Target: Rieske (2Fe-2S) domain protein from Candidatus Curtissbacteria

Target sequence: MMAKVNLAKKSVEKGKVRAVKVGDEEVAVYHTESDEWFATSDICTHEHCNLSYEGGKLSGHEIECDCHGSKFDIRTGAVTLPPAVEPLKTFKVSAEGEDIVVED

Starting minibinder: SPYARGFELMLKYVPMVLRENGLPVENAEEALREMIEEHERGELSHEAFTREGIVEYYRRRFL

This is the structural model for those sequences.
Amino acid sequence: MMAKVNLAKKSVEKGKVRAVKVGDEEVAVYHTESDEWFATSDICTHEHCNLSYEGGKLSGHEIECDCHGSKFDIRTGAVTLPPAVEPLKTFKVSAEGEDIVVED
Amino acid sequence: SPYARGFELMLKYVPMVLRENGLPVENAEEALREMIEEHERGELSHEAFTREGIVEYYRRRFL
Repeated sequence: MMAKVNLAKKSVEKGKVRAVKVGDEEVAVYHTESDEWFATSDICTHEHCNLSYEGGKLSGHEIECDCHGSKFDIRTGAVTLPPAVEPLKTFKVSAEGEDIVVED
Repeated sequence: SPYARGFELMLKYVPMVLRENGLPVENAEEALREMIEEHERGELSHEAFTREGIVEYYRRRFL
């Protein structure tokens, strides 16, 4: 069974990050300043803080965890700056009209 | 331990943290290995692997 969620594009401002649930997973949905869309787990792999906290610390394709400053590439989930050392799970994102579909 | 699995990434990070704080880097690998061992024994928390934690550990152990 494939879990997915739809959200309005307008519900996530450019440069911001919004948390949604996809099945049982907490997922961060990223809307870049260049109008791109990505999704990863919202749970930082260091100490499980939420990456979407207060709209997220997003810069280009890099998300910074507010707790201890780990950074990840939102396109691949790869760690770009410790103390996190394990990657984030990524999710499929597609545009459908005025909506974004995020699916596992 | 996740830090043992991510050793290569941490080995680049620890000297960077030490340099940012004006500390000598010659014991960076030794410090990291000791920290990982202590973490595996339950004697050191994930908090120790932050910038602040690394500096505190290094000062206590090597300075």

Every structure and binding effect described here is predicted by computer, not measured.

## Trial 1

Problem: What happens on swapping the binder's tyrosine 13 to isoleucine and histidine 46 to tyrosine?

Solution: The variant ranks worse than the baseline, here the starting design. Tyr13 had packed on target Leu81 and Pro82, hydrogen-bonding to the latter's backbone, while binder His46 touched target His46 and Glu47. The variant cannot be placed reliably, and neither swap can be singled out.

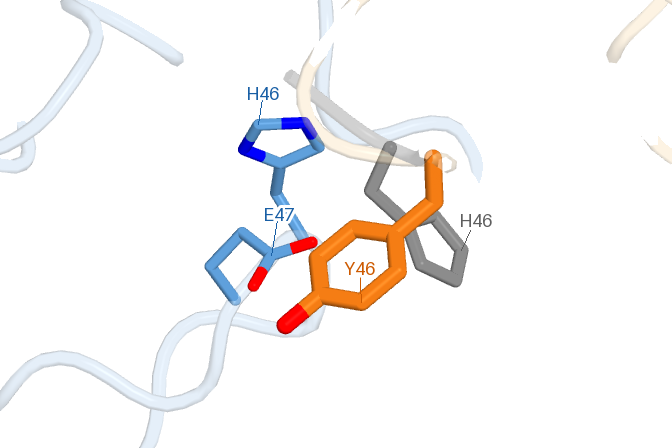
Histidine 46 to tyrosine, overlaid on the earlier pose by target His46 and Glu47, with the old side chain gray, the new orange and the target blue. Only one of the repeated predictions is pictured each time, with dashes for its possible hydrogen bonds; the description keeps to bonds found in a majority of the models.

## Trial 2

Problem: How do glycine 6 to histidine and glutamate 47 to lysine fare together?

Solution: The ranking is essentially unchanged, so the baseline stays. His6 packs on target Val85, which glycine only grazed, and hydrogen-bonds to its backbone. Lys47 trades a hydrogen bond to target His68 for packing on target Glu47, and binder Pro2 loses contact with target Glu86. Gains and losses may cancel.

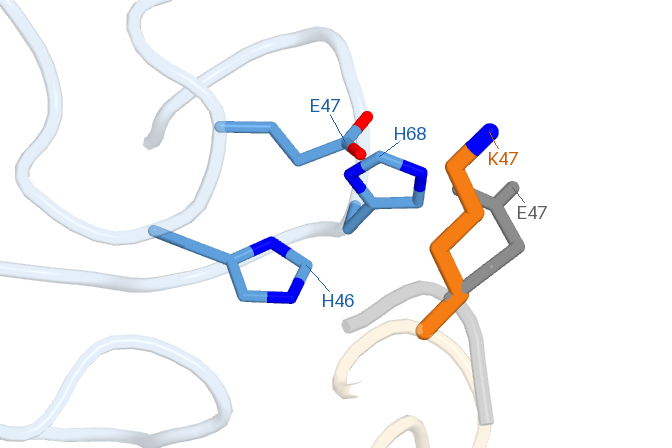
Glutamate 47 to lysine, with target His46, Glu47 and His68.

## Trial 3

Problem: What follows from arginine 5 to glycine with phenylalanine 49 to histidine?

Solution: The pair underperforms in silico, and its placement is uncertain. Glycine cannot keep Arg5's salt bridge to target Glu86, a plausible cost, though the swap of Phe49, which brushed target Pro83, may also matter.

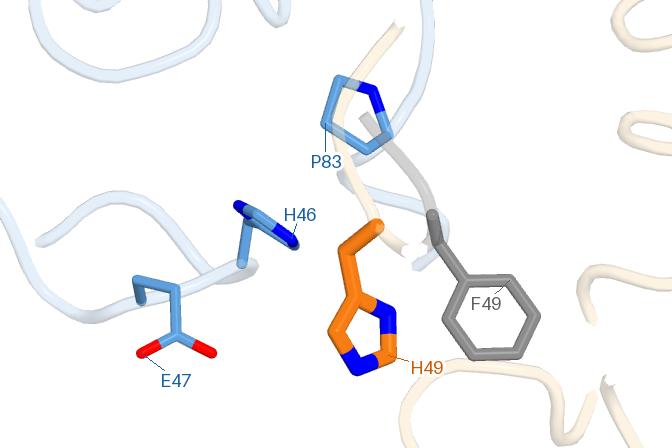
Phenylalanine 49 to histidine, overlaid on the earlier pose by target His46, Glu47 and Pro83.

## Trial 4

Problem: Does leucine 9 to isoleucine make a difference?

Solution: The modelled interface deteriorates. Leu9, in the first helix, packed on target Val79 and Pro82, whereas the variant finds no dependable pose. Isoleucine is similarly hydrophobic but branches nearer the backbone, so shape probably matters.

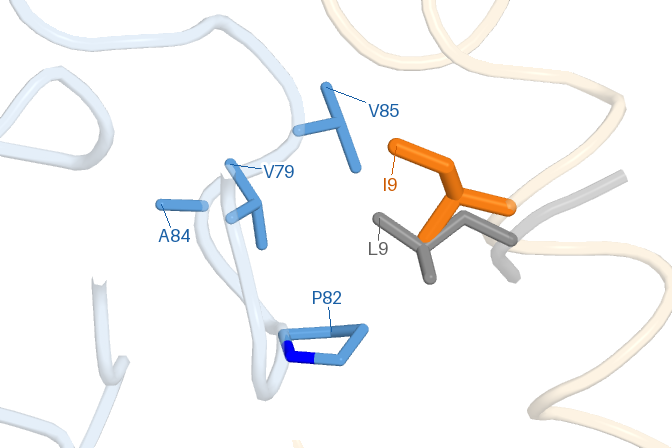
Leucine 9 to isoleucine, with target Val79, Pro82, Ala84 and Val85.

## Trial 5

Problem: What about glycine 6 to arginine plus arginine 51 to leucine?

Solution: This design ranks worse. The original residues lay at the fringes of target Val85 and Leu81, respectively. With no trustworthy pose for the variant, the contacts leave the loss unexplained.

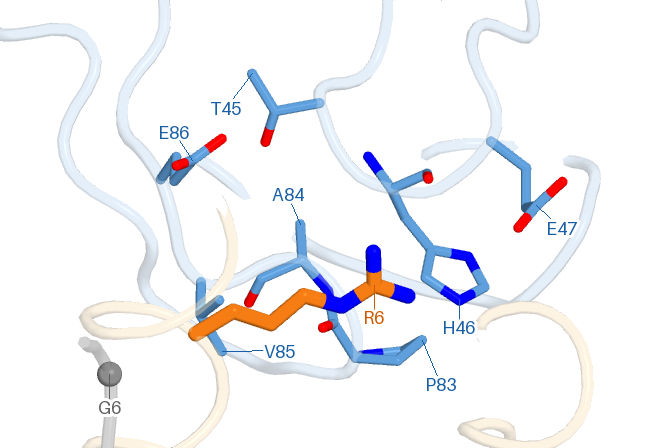
Glycine 6 to arginine, overlaid on the earlier pose, with target residues including Val85 and Glu86.

## Trial 6

Problem: How does the binder respond to tyrosine 13 to valine and phenylalanine 49 to tyrosine?

Solution: It underperforms in silico, with no settled pose. Short valine may fail to cover target Leu81 and Pro82 as tyrosine did, but the added hydroxyl at 49, near target Pro83, could contribute.

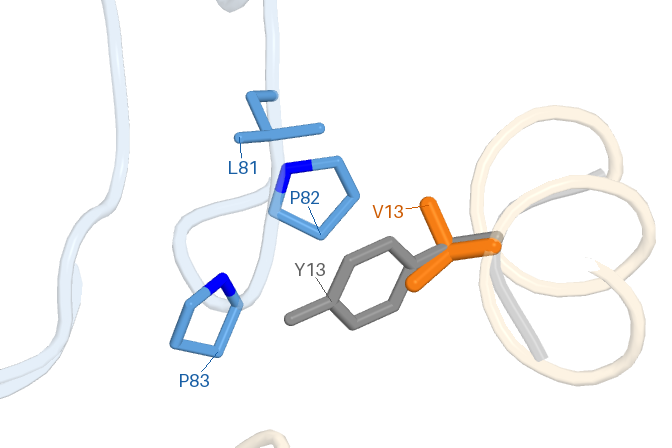
Tyrosine 13 to valine, overlaid on the earlier pose by target Leu81, Pro82 and Pro83.

## Trial 7

Problem: What comes of glutamate 40 to aspartate and histidine 46 to asparagine?

Solution: The modelled interface improves, and both swaps enter the baseline. Loop residue Asn46 keeps the backbone hydrogen bond to target His46 and the packing on target Glu47, adding hydrogen bonds to the former's backbone and to the latter. Its compact amide seems to suit this polar patch. Position 40 makes no steady target contact either way, though its share is not isolated.

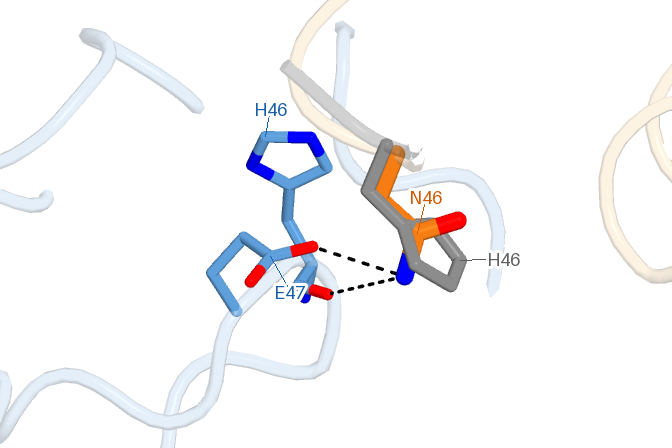
Histidine 46 to asparagine, with target His46 and Glu47.

## Trial 8

Problem: Where do leucine 9 to isoleucine and tyrosine 13 to alanine leave the design?

Solution: It ranks far worse, and its position on the target is unclear. Ile9 has already cost ground alone, and alanine removes the ring that lay on target Leu81 and Pro82. Both sides of the packing around Pro82 probably suffer.

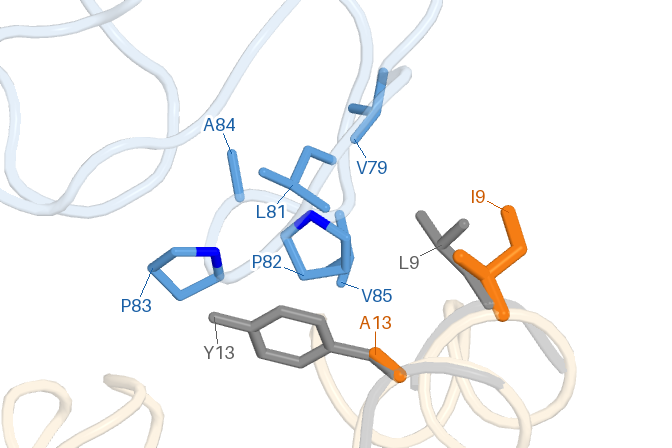
Leucine 9 to isoleucine and tyrosine 13 to alanine, overlaid on the earlier pose near target Val79, Leu81 and Pro82.

## Trial 9

Problem: What does threonine 50 to alanine do?

Solution: The modelled interface deteriorates sharply. Loop residue Thr50 packed on target His68, and the variant has no reliable pose. In this baseline, the smaller side chain may leave that contact too slight.

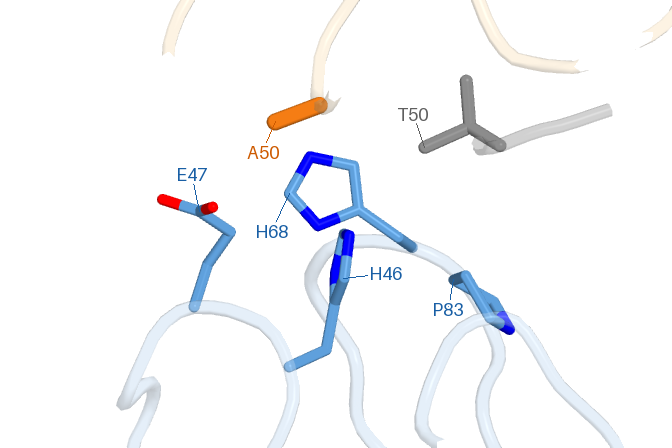
Threonine 50 to alanine, overlaid on the earlier pose, with target residues including His68.

## Trial 10

Problem: What is the effect of methionine 16 to phenylalanine?

Solution: The swap underperforms in silico. Met16, in the first helix, only skimmed target Leu81, and the variant's placement is doubtful. A rigid ring may fit this edge less easily than a flexible chain.

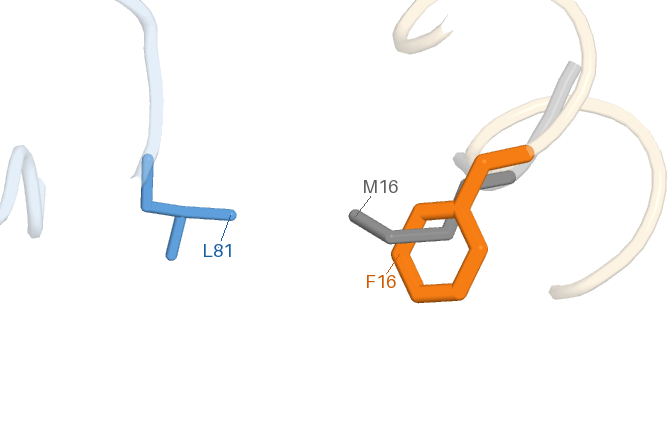
Methionine 16 to phenylalanine, with target Leu81.

## Trial 11

Problem: How do tyrosine 13 to lysine and glutamate 47 to arginine compare with the baseline?

Solution: Together they rank far worse, yielding no credible pose. Arginine removes a negative charge that now sits near target Glu47, but lysine brings a charge to hydrophobic target Leu81 and Pro82. Losing Tyr13 is the likelier cause, though unproven.

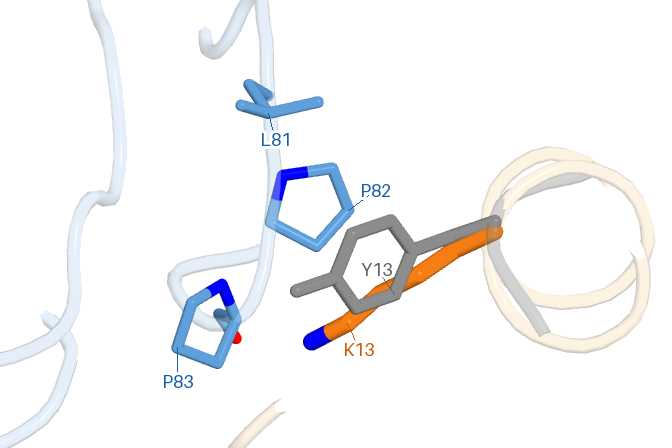
Tyrosine 13 to lysine, overlaid on the earlier pose by target Leu81, Pro82 and Pro83.

## Trial 12

Problem: What does glutamate 47 to lysine do alone?

Solution: It outperforms the baseline in silico and is kept. Lys47 packs on target Glu47, presumably relieving the repulsion between two glutamates. Binder Tyr3 also gains a hydrogen bond to the backbone of target Pro83. Unlike in trial 2, the outgoing glutamate faced a like charge, which may explain the different result.

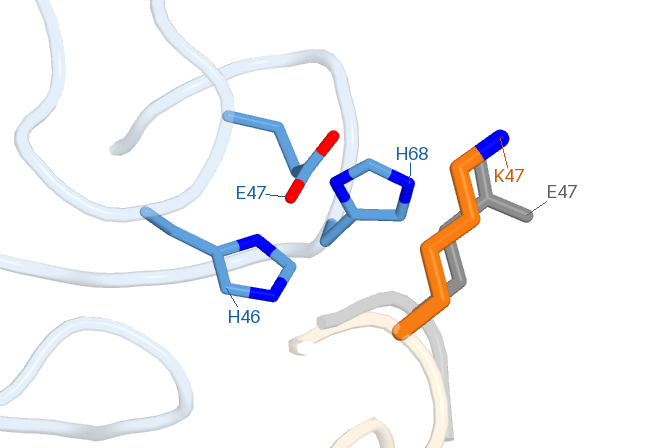
Glutamate 47 to lysine, with target His46, Glu47 and His68.

## Trial 13

Problem: How does methionine 10 to phenylalanine play out?

Solution: The design ranks far worse. Met10 packed from the first helix onto target Pro82 and Val85, while the variant cannot be positioned with confidence. The ring may be too bulky or stiff for that space.

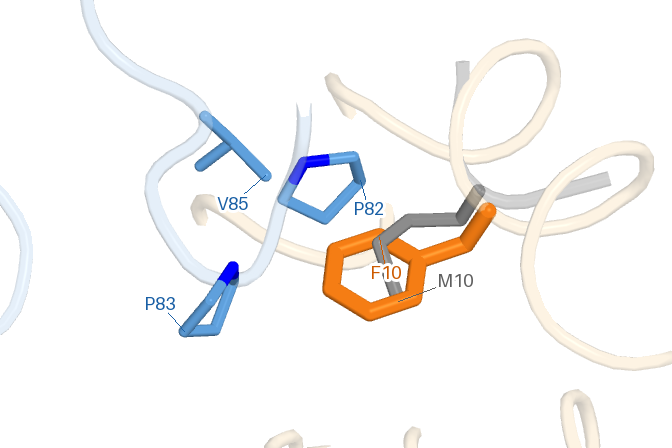
Methionine 10 to phenylalanine, with target Pro82, Pro83 and Val85.

## Trial 14

Problem: What results from methionine 16 to alanine and lysine 47 to glutamate?

Solution: The modelled interface deteriorates. Met16, by now packed on target Leu81, gives way to an alanine with no steady contact, and glutamate again puts a like charge beside target Glu47. The reversal agrees with trial 12, but the lost packing may also count.

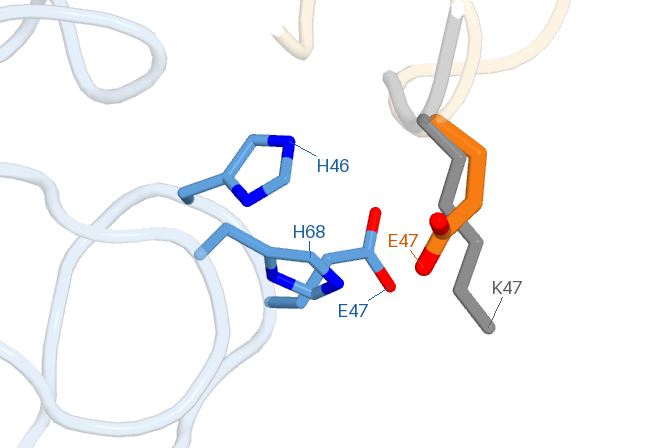
Lysine 47 to glutamate, with target His46, Glu47 and His68.

## Trial 15

Problem: What happens when glycine 6 to histidine accompanies threonine 50 to alanine?

Solution: The pair outperforms the baseline by a wide margin in silico, and both are carried forward. Where glycine scarcely reached target Val85, His6 packs on it and hydrogen-bonds to its backbone and to target Glu86. Ala50 retains threonine's packing on target His68.

The new contacts point to His6, but neither swap is isolated here. Context evidently matters: Ala50 ranked far worse alone in trial 9, and His6 with Lys47 brought no gain in trial 2.

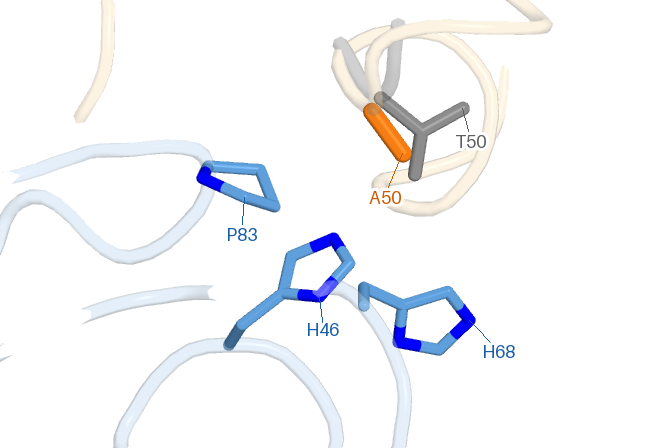
Threonine 50 to alanine, with target His46, His68 and Pro83.

## Trial 16

Problem: Do arginine 61 to glutamate and leucine 63 to glutamine matter?

Solution: The modelled interface holds steady, and the baseline stays. Neither position, at the binder's C-terminal end, has a lasting target contact before or after, which probably explains the indifference.

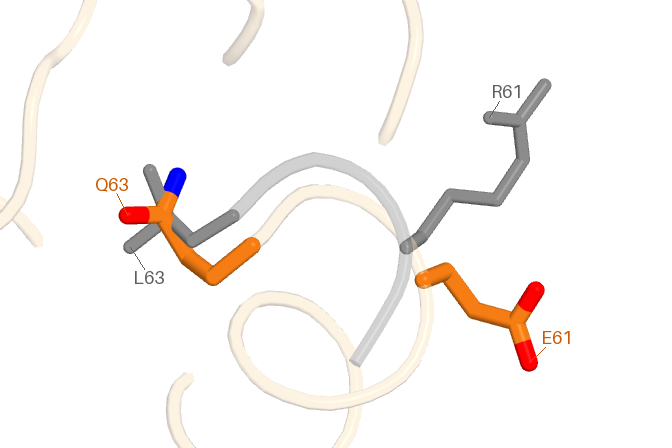
Arginine 61 to glutamate and leucine 63 to glutamine, with no target residue close enough to draw.

## Trial 17

Problem: What does glutamate 52 to lysine change?

Solution: It ranks about the same and is not kept. Neither side chain at this third-helix position steadily touches the target, so the charge reversal seems to have little to act on.

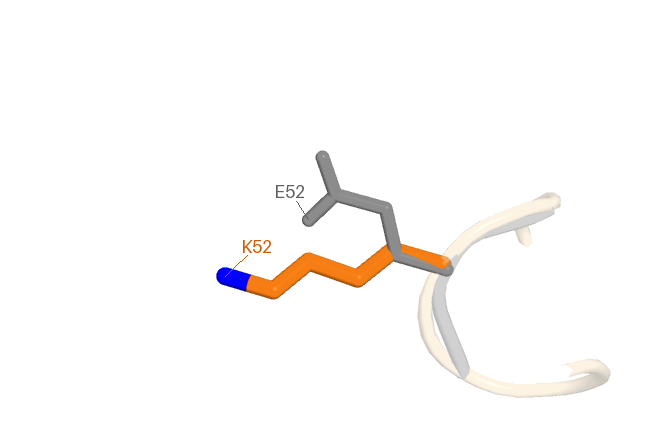
Glutamate 52 to lysine, with no target residue close enough to draw.

## The resulting design

The best design comes from trial 15 and carries His6, Asp40, Asn46, Lys47 and Ala50. It ranks far better than the start, with a confidently predicted interface.

Final sequence: SPYARHFELMLKYVPMVLRENGLPVENAEEALREMIEEHDRGELSNKAFAREGIVEYYRRRFL

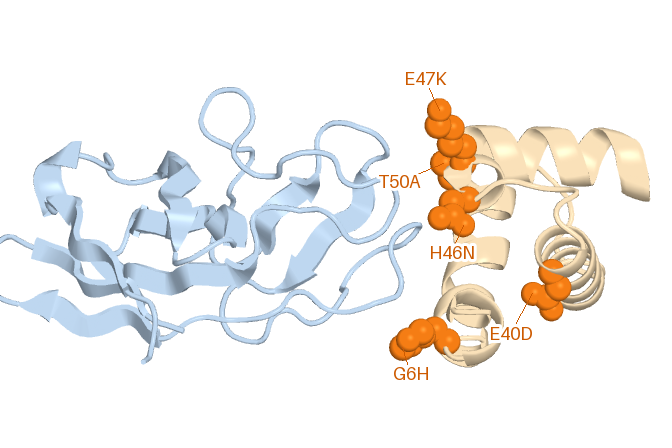
The final complex, with the target pale blue, the binder pale orange and side chains differing from the start as orange spheres.

## What this target wants

The predictions favor hydrophobic packing from the binder's first helix onto the target's loop residues Val79, Leu81, Pro82 and Val85. That means leucine at 9, flexible methionines at 10 and 16, and tyrosine at 13. Just before the helix, Tyr3 and His6 combine packing on target Val85 with hydrogen bonds to the target backbone, while Pro2, Arg5 and His6 meet target Glu86, the arginine through a salt bridge.

At the target's His46 and Glu47, they favor a compact hydrogen-bonding asparagine at binder position 46 and lysine at 47. Position 50 packs on target His68, with alanine favored only in the design that also has His6 and Lys47.

The predictions argue against isoleucine at 9, phenylalanine at 10 or 16, and a negative charge at 47 once Asn46 is present. Every variant lacking Tyr13 also ranks worse, though each carries a second swap. The swaps tried at 52, 61 and 63, which make no steady target contact, offer no predicted gain.